The target is a DUF302 domain-containing protein from Cytophagales.

Target sequence: MPYYSRKLTLPFQDVLEKVTKNLQQQGFGTITIIDVKDTFKQKLSIDFRNYKILSACNPQFAYKAISLESHLGIMMQCNVVVQEHENGEVEVTAVNPLESLDKGIRTTLLNDLALEVDNRLRTALDNLHRLKPEPHTEALPV

Starting nanobody, numbered sequentially along its chain: QVQLVESGGGLVQAEGSLRLSCLVSGDDFDYSALGWYRQAPGKQREFVARIYSNDKTKYADSVRGRFTISKDNSKKTLYLQMGSLQPEDTAVYYCRLTSDGDYWGQGTQVTVSS

Co-folded model of the target and the binder:
């Protein structure tokens, strides 16, 4: 599959913050956010669900790749989608860089880099657990 | 396997109050988004309120300030406290649990007379 996903039962903003933090911890220190809901409202006058695209970049890997092949800048950002479904689930979807390279552009120099990027993306998403129950008090006062 | 059983519906006069309960059996209560939906005759089912596993809440605009969602993790029970009820709140109210699966209760009728 060209992507993989995780589903969480936390508020959209909380998941967005967790994803951003996890990506940064994995070396994706440059993150650009496209707010699709806002874009559709502004450009099309359409009300849409919470949907954001995070374009994540690891600058060190980008420098290595572009230095070896100048046109690889077209592939240096990894898109991560965070969206809120009607049922309250928030889904985080990340590109699979190894699957993208299987379309006939794979080279020896790209193997190790793509594997490292894939490992780091997967770690960032795998660390998005369902909220583990903390010991909480009983029900909130009514 | 998850089962949801609503209770607490009934007939109430306008401006009255009612409390709905939803008993959840199964392992997923603590990890789940839990919510209330309602369906008036001839209309599509609509979202009312949701409570997340971290106790944050979301409300439909039509009920904000009048309804309060809450839960009791020890009793595996979801609640909806409905205040300032109006005839347009008349509907079948359903609880919903979302986790790895998506589960609905059978519903409880709420009727608000003018």
């Amino acid at each position: 599959m060209p992507y993989y996903s995780r589903k969480l039962t936390l508020p959209f903003q909380d998941v967005l913050e967790k994803v951003t933090k996890n990506l940064q911890q994995q070396g994706f220190g440059t993150i650009t956010i496209i707010d699709v809901k806002d874009t559709f409202k502004q450009k099309l006058s359409i009300d849409f669900r919470n949907y954001k695209i995070l374009s994540a970049c690891n600058p060190q890997f980008a420098y290595k790749a572009i230095s070896l092949e100048s046109h690889l800048g077209i592939m240096m950002q990894c898109n991560v989608v965070v969206q809120e479904h009607e049922n309250g689930e928030v889904e985080v979807t990340a590109v699979n860089p190894l699957e993208s390279l299987d379309k006939g552009i794979r080279t020896t120099l790209l193997n190790d880099l793509a594997l490292e990027v894939d490992n780091r993306l997967r770690t960032a998403l795998d660390n998005l657990h369902r909220l583990k129950p903390e010991p909480h008090t009983e029900a909130l006062p009514v | 396997q998850v089962q949801l059983v609503e209770s607490g519906g009934g007939l109430v006069q306008a401006e009255g109050s009612l409390r709905l309960s939803c008993l959840v059996s199964g392992d997923d209560f603590d990890y789940s988004a839990l919510g209330w939906y309602r369906q008036a005759p001839g209309k599509q089912r609509e979202f009312v309120a949701r409570i997340y596993s971290n106790d944050k809440t979301k409300y439909a605009d039509s009920v904000r300030g009048r309804f309060t969602i809450s839960k009791d993790n020890s009793k595996k029970t979801l609640y909806l406290q409905m205040g300032s009820l109006q005839p347009e709140d008349t509907a079948v109210y359903y609880c919903r649990l979302t986790s790895d699966g998506d589960y609905w209760g059978q519903g409880t009728q709420v009727t608000v007379s003018s």

However plausible, the structures and binding effects described here are predictions, not measurements.

## Design 1: Y52F+S53A

In the binder's CDR2, Tyr52 rests against target Leu10 and Pro11 and hydrogen-bonds to Glu84, while Ser53 grazes target Thr9 and Leu10. Which binds more strongly, Y52F+S53A or the starting baseline?

The baseline is predicted to bind more strongly. The variant has no reliable pose, so contacts cannot show which mutation is responsible.

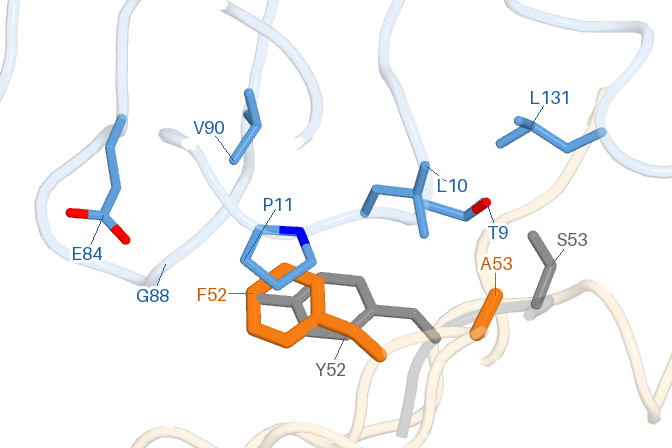
Y52F+S53A near target Thr9, Leu10, Pro11 and Glu84, with old side chains gray, new ones orange and target residues blue. Each close-up shows one of several predicted models, with close polar atoms joined by dashes; a bond that most other predictions lack is treated as absent in the text.

## Design 2: S32R+R96A

Binder Ser32 brushes target Thr9, and Arg96 in CDR3 forms a salt bridge with target Glu86 and lies against Asn87. Does S32R+R96A strengthen, weaken or preserve binding?

It weakens binding, by this prediction. No dependable complex emerges, though losing the charge pair is a plausible cause.

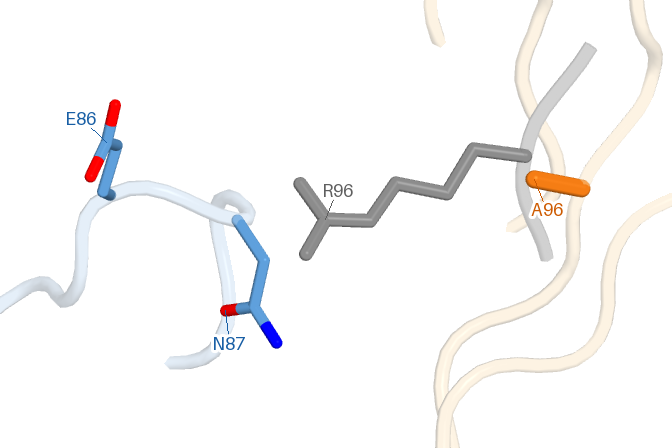
R96A beside target Glu86 and Asn87.

## Design 3: K56Y+T98V

Binder Lys56 touches target Pro11 and salt-bridges Asp14, while binder Thr98 meets target Glu89. Does K56Y+T98V reduce affinity?

No, predicted affinity seems steady, and the baseline stays. Tyr56 keeps only the Pro11 contact, while Val98 touches target Asn87 and Glu89. Added packing may offset the lost salt bridge, or neither may matter much.

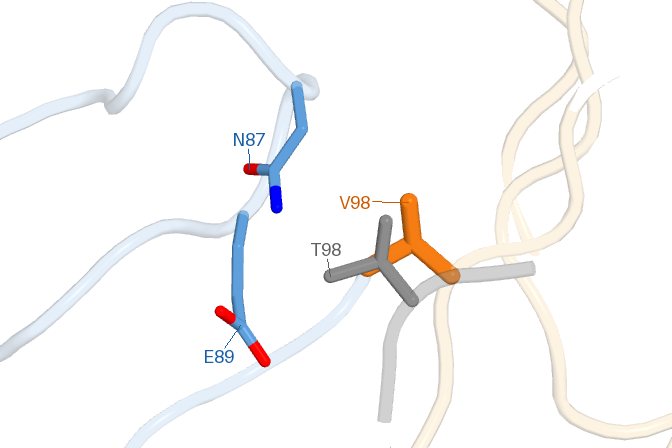
T98V beside target Asn87 and Glu89.

## Design 4: R50K+D100F

Binder Arg50 hydrogen-bonds to the backbone of target Glu86 and lies against Gly88; binder Asp100 has no lasting contact. Is R50K+D100F a poorer binder than the baseline?

Yes, it is predicted to be far poorer, with no clear pose. Lysine keeps the charge but may lack arginine's reach and hydrogen-bonding geometry, although Phe100 could also contribute.

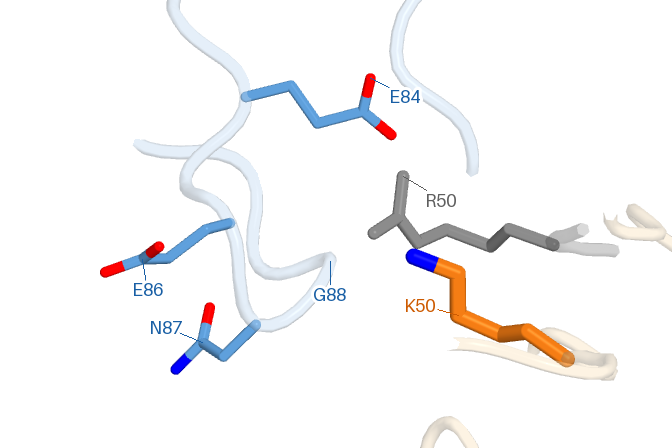
R50K near target Glu84, Glu86 and Gly88.

## Design 5: A33S+S53I

Ala33 in the binder's CDR1 sits against target Thr9, which binder Ser53 only skims. How does A33S+S53I rank against the baseline?

The baseline has the stronger computed binding. The variant's placement is uncertain; a polar group at 33 or branched bulk at 53 may fit poorly around Thr9.

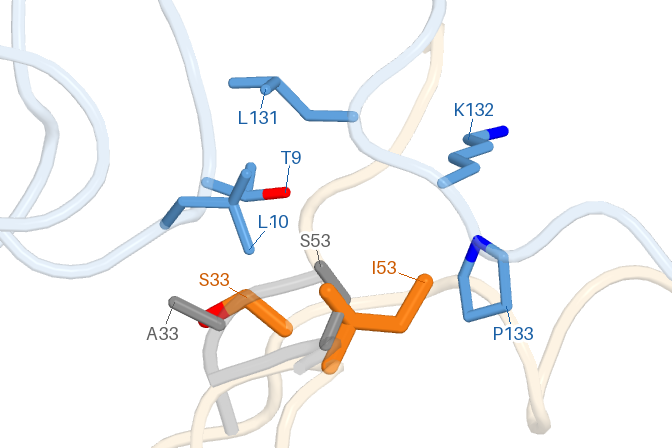
A33S+S53I near target Thr9, Leu10 and Pro133.

## Design 6: D30S+T98R

Binder Asp30 has no consistent partner, and Thr98 leans on target Glu89. What is the best estimate for binding with D30S+T98R?

It weakens, by this computed estimate, and no trustworthy pose results. Arginine might seem suited to a nearby glutamate, but perhaps it is too large here.

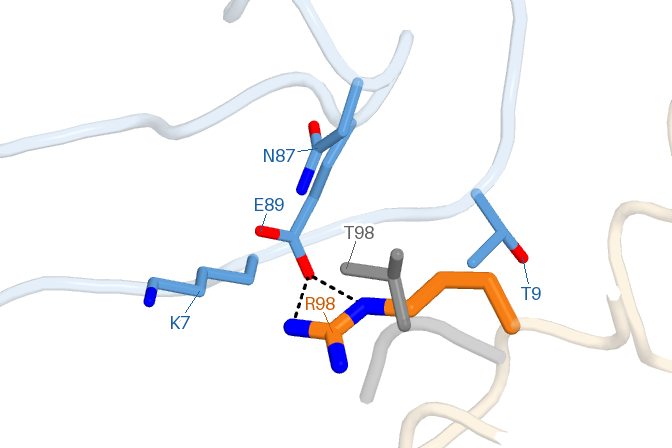
T98R near target Lys7, Thr9, Asn87 and Glu89.

## Design 7: A33I+Y52F

Binder Ala33 touches only target Thr9, while Tyr52 covers target Leu10 and Pro11 and hydrogen-bonds to Glu84. Does A33I+Y52F lower affinity?

No, predicted affinity increases, and this becomes the baseline. Ile33 spans target Thr9, Gly88 and Glu89. Phe52 loses the hydrogen bond but keeps its packing and adds Gly88, and binder Ser53 settles against Thr9. Since Y52F also appears in the unsuccessful first design, isoleucine filling spare space is the likelier explanation, though neither mutation is tested alone.

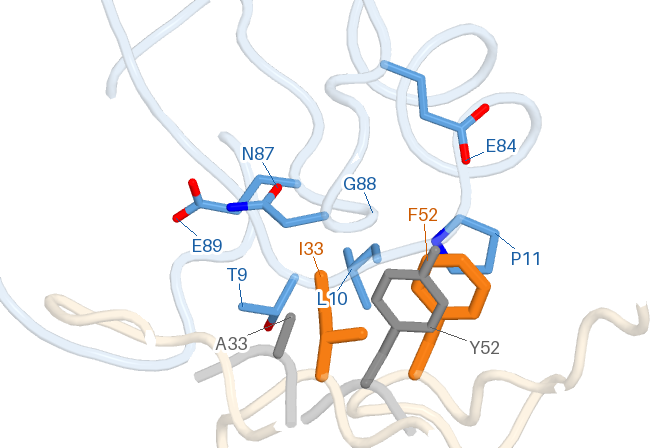
A33I+Y52F among target Thr9, Leu10, Pro11, Gly88 and Glu89.

## Design 8: F52L

The binder's Phe52 ring lies against target Leu10, Pro11 and Gly88. Is F52L a poorer binder than the baseline?

Yes, far poorer in the prediction, with no convincing pose. Leucine is also hydrophobic, which suggests that this patch needs the breadth and flatness of a ring.

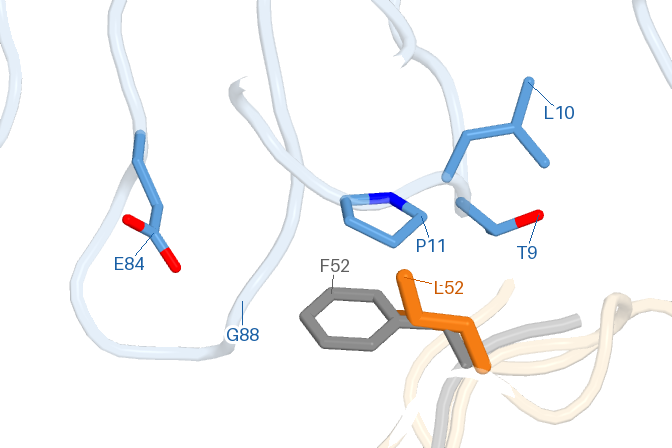
F52L in superposition, near target Leu10, Pro11 and Gly88.

## Design 9: Y31E

Tyr31 in the binder's CDR1 hydrogen-bonds through its backbone to target Thr9. Which binds more strongly, Y31E or the baseline?

The variant is predicted to be stronger and becomes the baseline. Glu31 keeps the backbone bond, while binder Phe52 loses touch with target Gly88. These contacts do not explain the gain, though attraction to the target's Lys132 might.

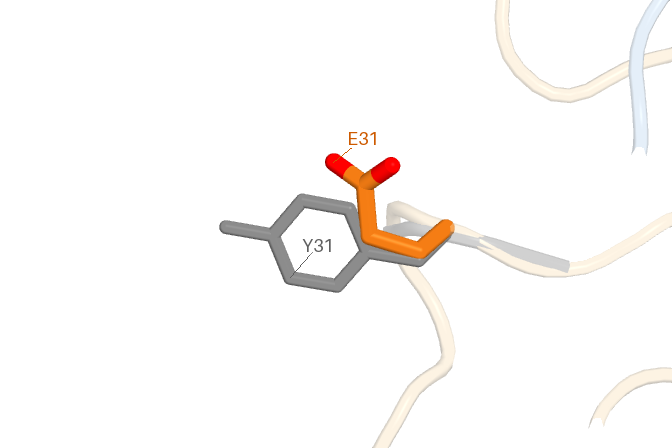
Y31E in superposition, with no target residue close enough to draw.

## Design 10: S99L

Ser99 in the binder's CDR3 makes only glancing contact with target Glu89. Does S99L strengthen, weaken or preserve binding?

It weakens binding greatly, by this prediction. The variant cannot be placed reliably; a bulky nonpolar group may suit this acidic edge poorly or disturb the loop.

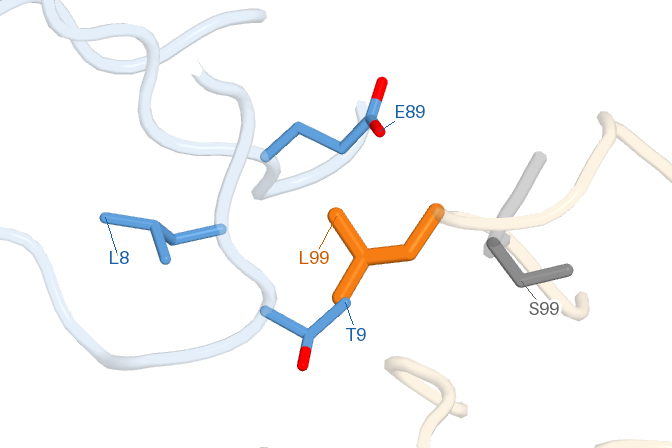
S99L in superposition, near target Leu8, Thr9 and Glu89.

## Design 11: I33Y+F52A

Binder Ile33 fits against target Thr9, Gly88 and Glu89, and Phe52 against target Leu10 and Pro11. Does I33Y+F52A reduce affinity?

Yes, predicted affinity falls sharply, leaving no clear pose. Alanine probably leaves the Leu10 and Pro11 patch uncovered, and tyrosine may crowd position 33.

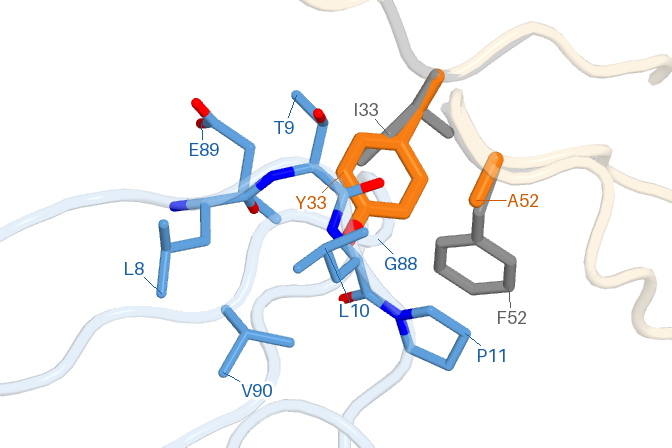
I33Y+F52A in superposition, near target Thr9, Leu10, Pro11 and Gly88.

## Design 12: I33R

Binder Ile33 links target Thr9 with Gly88 and Glu89 through close packing. Is I33R a poorer binder than the baseline?

Yes, it is computed to be much poorer, and its placement is unresolved. Despite the nearby glutamate, this space seems to prefer a compact hydrophobic group to a long charged one.

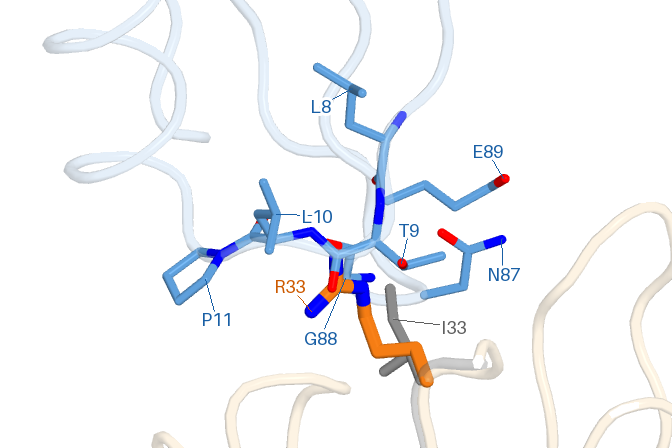
I33R in superposition, near target Thr9, Gly88 and Glu89.

## Design 13: R96H+D102L

Binder Arg96 pairs with target Glu86 and rests on Asn87, which binder Asp102 just brushes. How does R96H+D102L rank against the baseline?

The baseline is predicted to bind far more strongly, and the variant lacks a dependable pose. Histidine, shorter and mostly neutral, probably cannot keep the salt bridge. Both designs that replace Arg96 fare worse, though each carries another mutation.

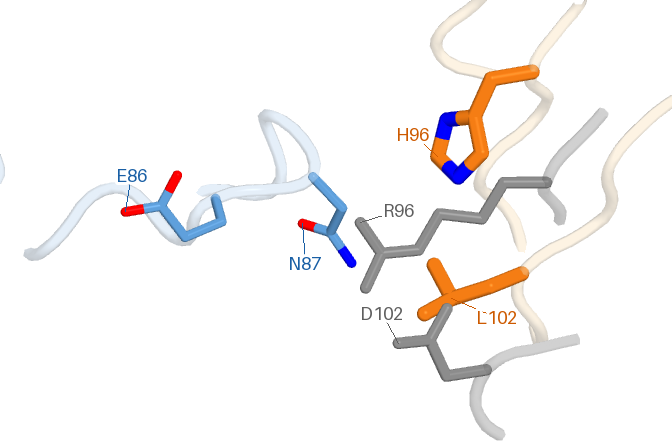
R96H+D102L beside target Glu86 and Asn87.

## Design 14: T98D+S99N

Binder Thr98 now contacts target Asn87 and Glu89, and Ser99 grazes that glutamate. What is the best estimate for binding with T98D+S99N?

It weakens greatly, by this computed estimate. There is no reliable complex to inspect, but repulsion between Asp98 and target Glu89 is a reasonable guess.

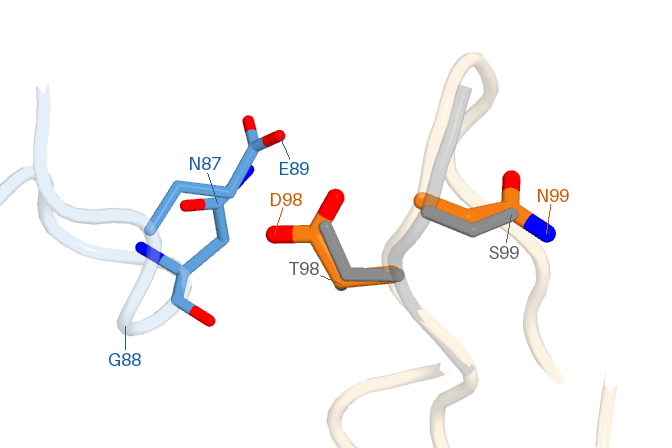
T98D+S99N in superposition, near target Asn87, Gly88 and Glu89.

## Design 15: S32G+S99L

Binder Ser32 and Ser99 lightly touch target Thr9 and Glu89, respectively. Does S32G+S99L lower affinity?

Yes, modelled affinity drops steeply, with no settled pose. S99L alone also causes a large predicted loss, so it may account for this one.

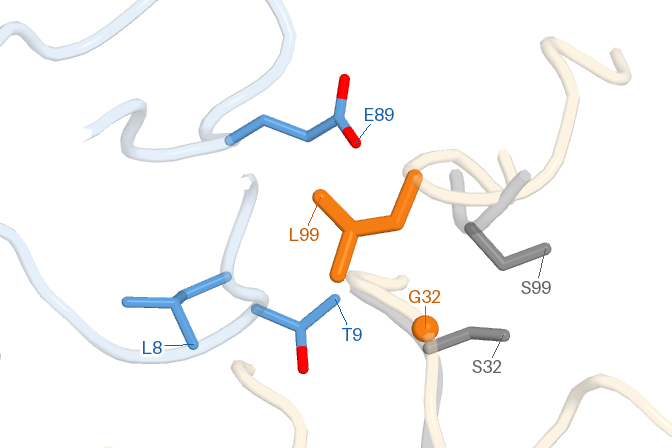
S32G+S99L in superposition, near target Leu8, Thr9 and Glu89.

## Design 16: S99N

Binder Ser99 sits just within reach of target Glu89. Is S99N a poorer binder than the baseline?

No, it is predicted to be equivalent, and the baseline keeps serine. Asn99 makes the same faint contact, suggesting that a modest polar residue fits where leucine does not. This also points to T98D as the main problem in design 14.

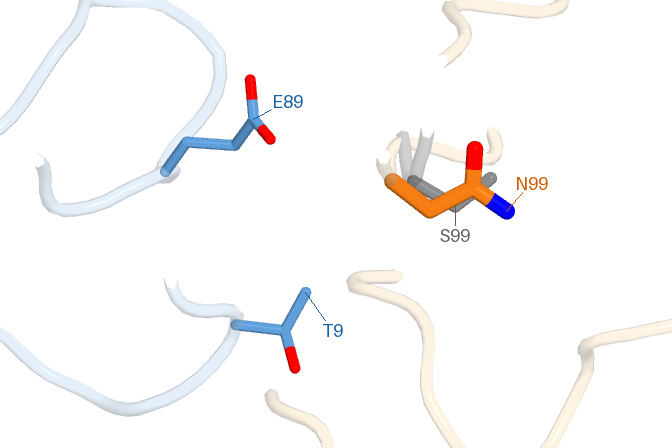
S99N near target Thr9 and Glu89.

## Design 17: I33A+R50F

Binder Ile33 contacts target Thr9, Gly88 and Glu89, while Arg50 touches target Gly88 and bonds to the Glu86 backbone. Which binds more strongly, I33A+R50F or the baseline?

The baseline does, by a wide predicted margin. The variant has no credible pose; alanine presumably gives up packing, and phenylalanine cannot supply arginine's hydrogen bond.

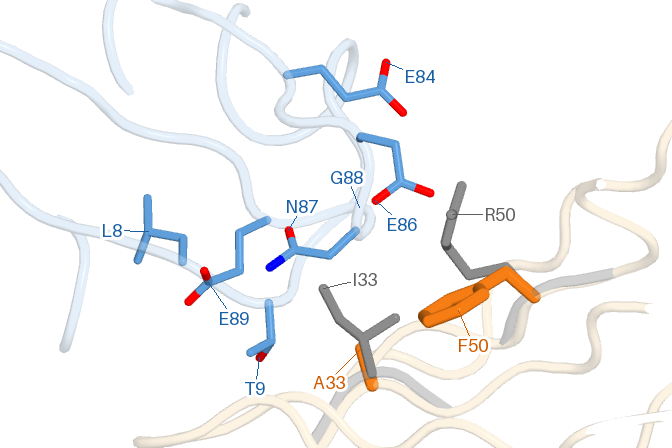
I33A+R50F in superposition, near target Thr9, Glu86, Gly88 and Glu89.

## Design 18: S53A+D100R

Binder Ser53 now nestles against target Thr9, hydrogen-bonding through both backbone and hydroxyl, while binder Asp100 has no stable partner. Does S53A+D100R strengthen, weaken or preserve binding?

It strengthens binding, by this prediction, and both mutations are kept. Ala53 retains the packing and the backbone-to-backbone bond but loses the hydroxyl's bonds, and Arg100 finds no steady contact. The contacts do not explain the gain, although a more positive CDR3 may suit the target's acidic stretch around Glu86 and Glu89.

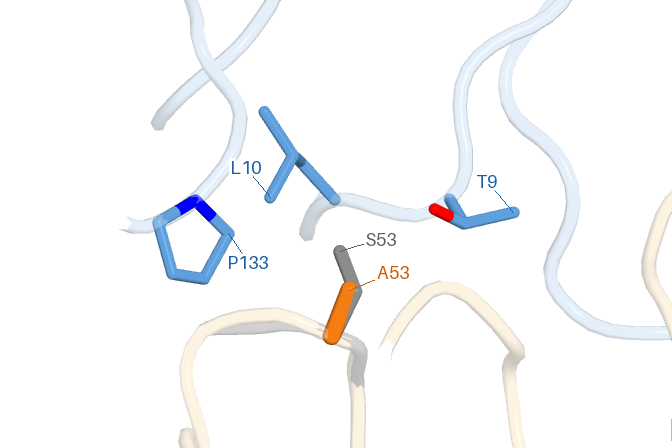
S53A in superposition, near target Thr9, Leu10 and Pro133.

## Which design comes out on top?

The best design carries Y31E+A33I+Y52F+S53A+D100R. It is predicted to bind far better than the starting nanobody, with moderate confidence in the modelled interface.

Final sequence: QVQLVESGGGLVQAEGSLRLSCLVSGDDFDESILGWYRQAPGKQREFVARIFANDKTKYADSVRGRFTISKDNSKKTLYLQMGSLQPEDTAVYYCRLTSRGDYWGQGTQVTVSS

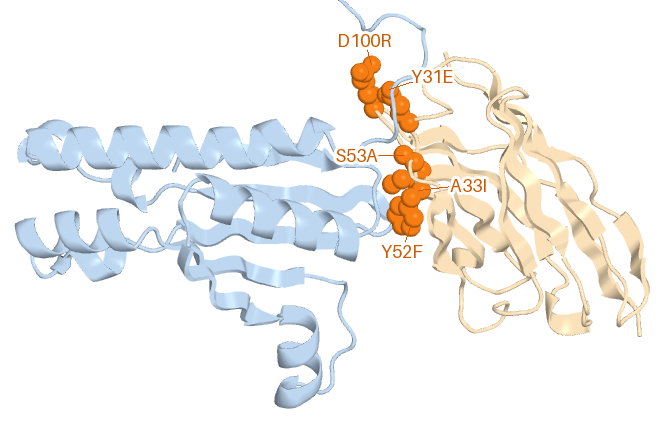
The whole final complex, with the target pale blue, the binder pale orange and the mutated side chains as orange spheres.

## What does this target want from a binder?

The predictions favor nonpolar packing around target Thr9, Leu10 and Pro11. That means isoleucine at binder position 33, reaching across to target Gly88 and Glu89, and an aromatic ring at 52. Binder positions 31 and 53 hold Thr9 through backbone hydrogen bonds. A small residue suits 53, and glutamate suits 31, where it salt-bridges target Lys132 in the final model.

They also favor positive partners for the target's acidic residues. Binder Arg50 and Arg96 engage the backbone and side chain of target Glu86, respectively. Binder Lys58 pairs with target Glu84 and binder Asn54 bonds to target Asp14, though neither is varied, while the salt bridge from binder Lys56 looks replaceable.

The predictions argue against losing the ring at 52, arginine at 33 and leucine at 99. Paired mutations also warn, less directly, against replacing Arg50 or Arg96, adding bulk at 53, or putting a charge at 98, where threonine or valine appears to fit.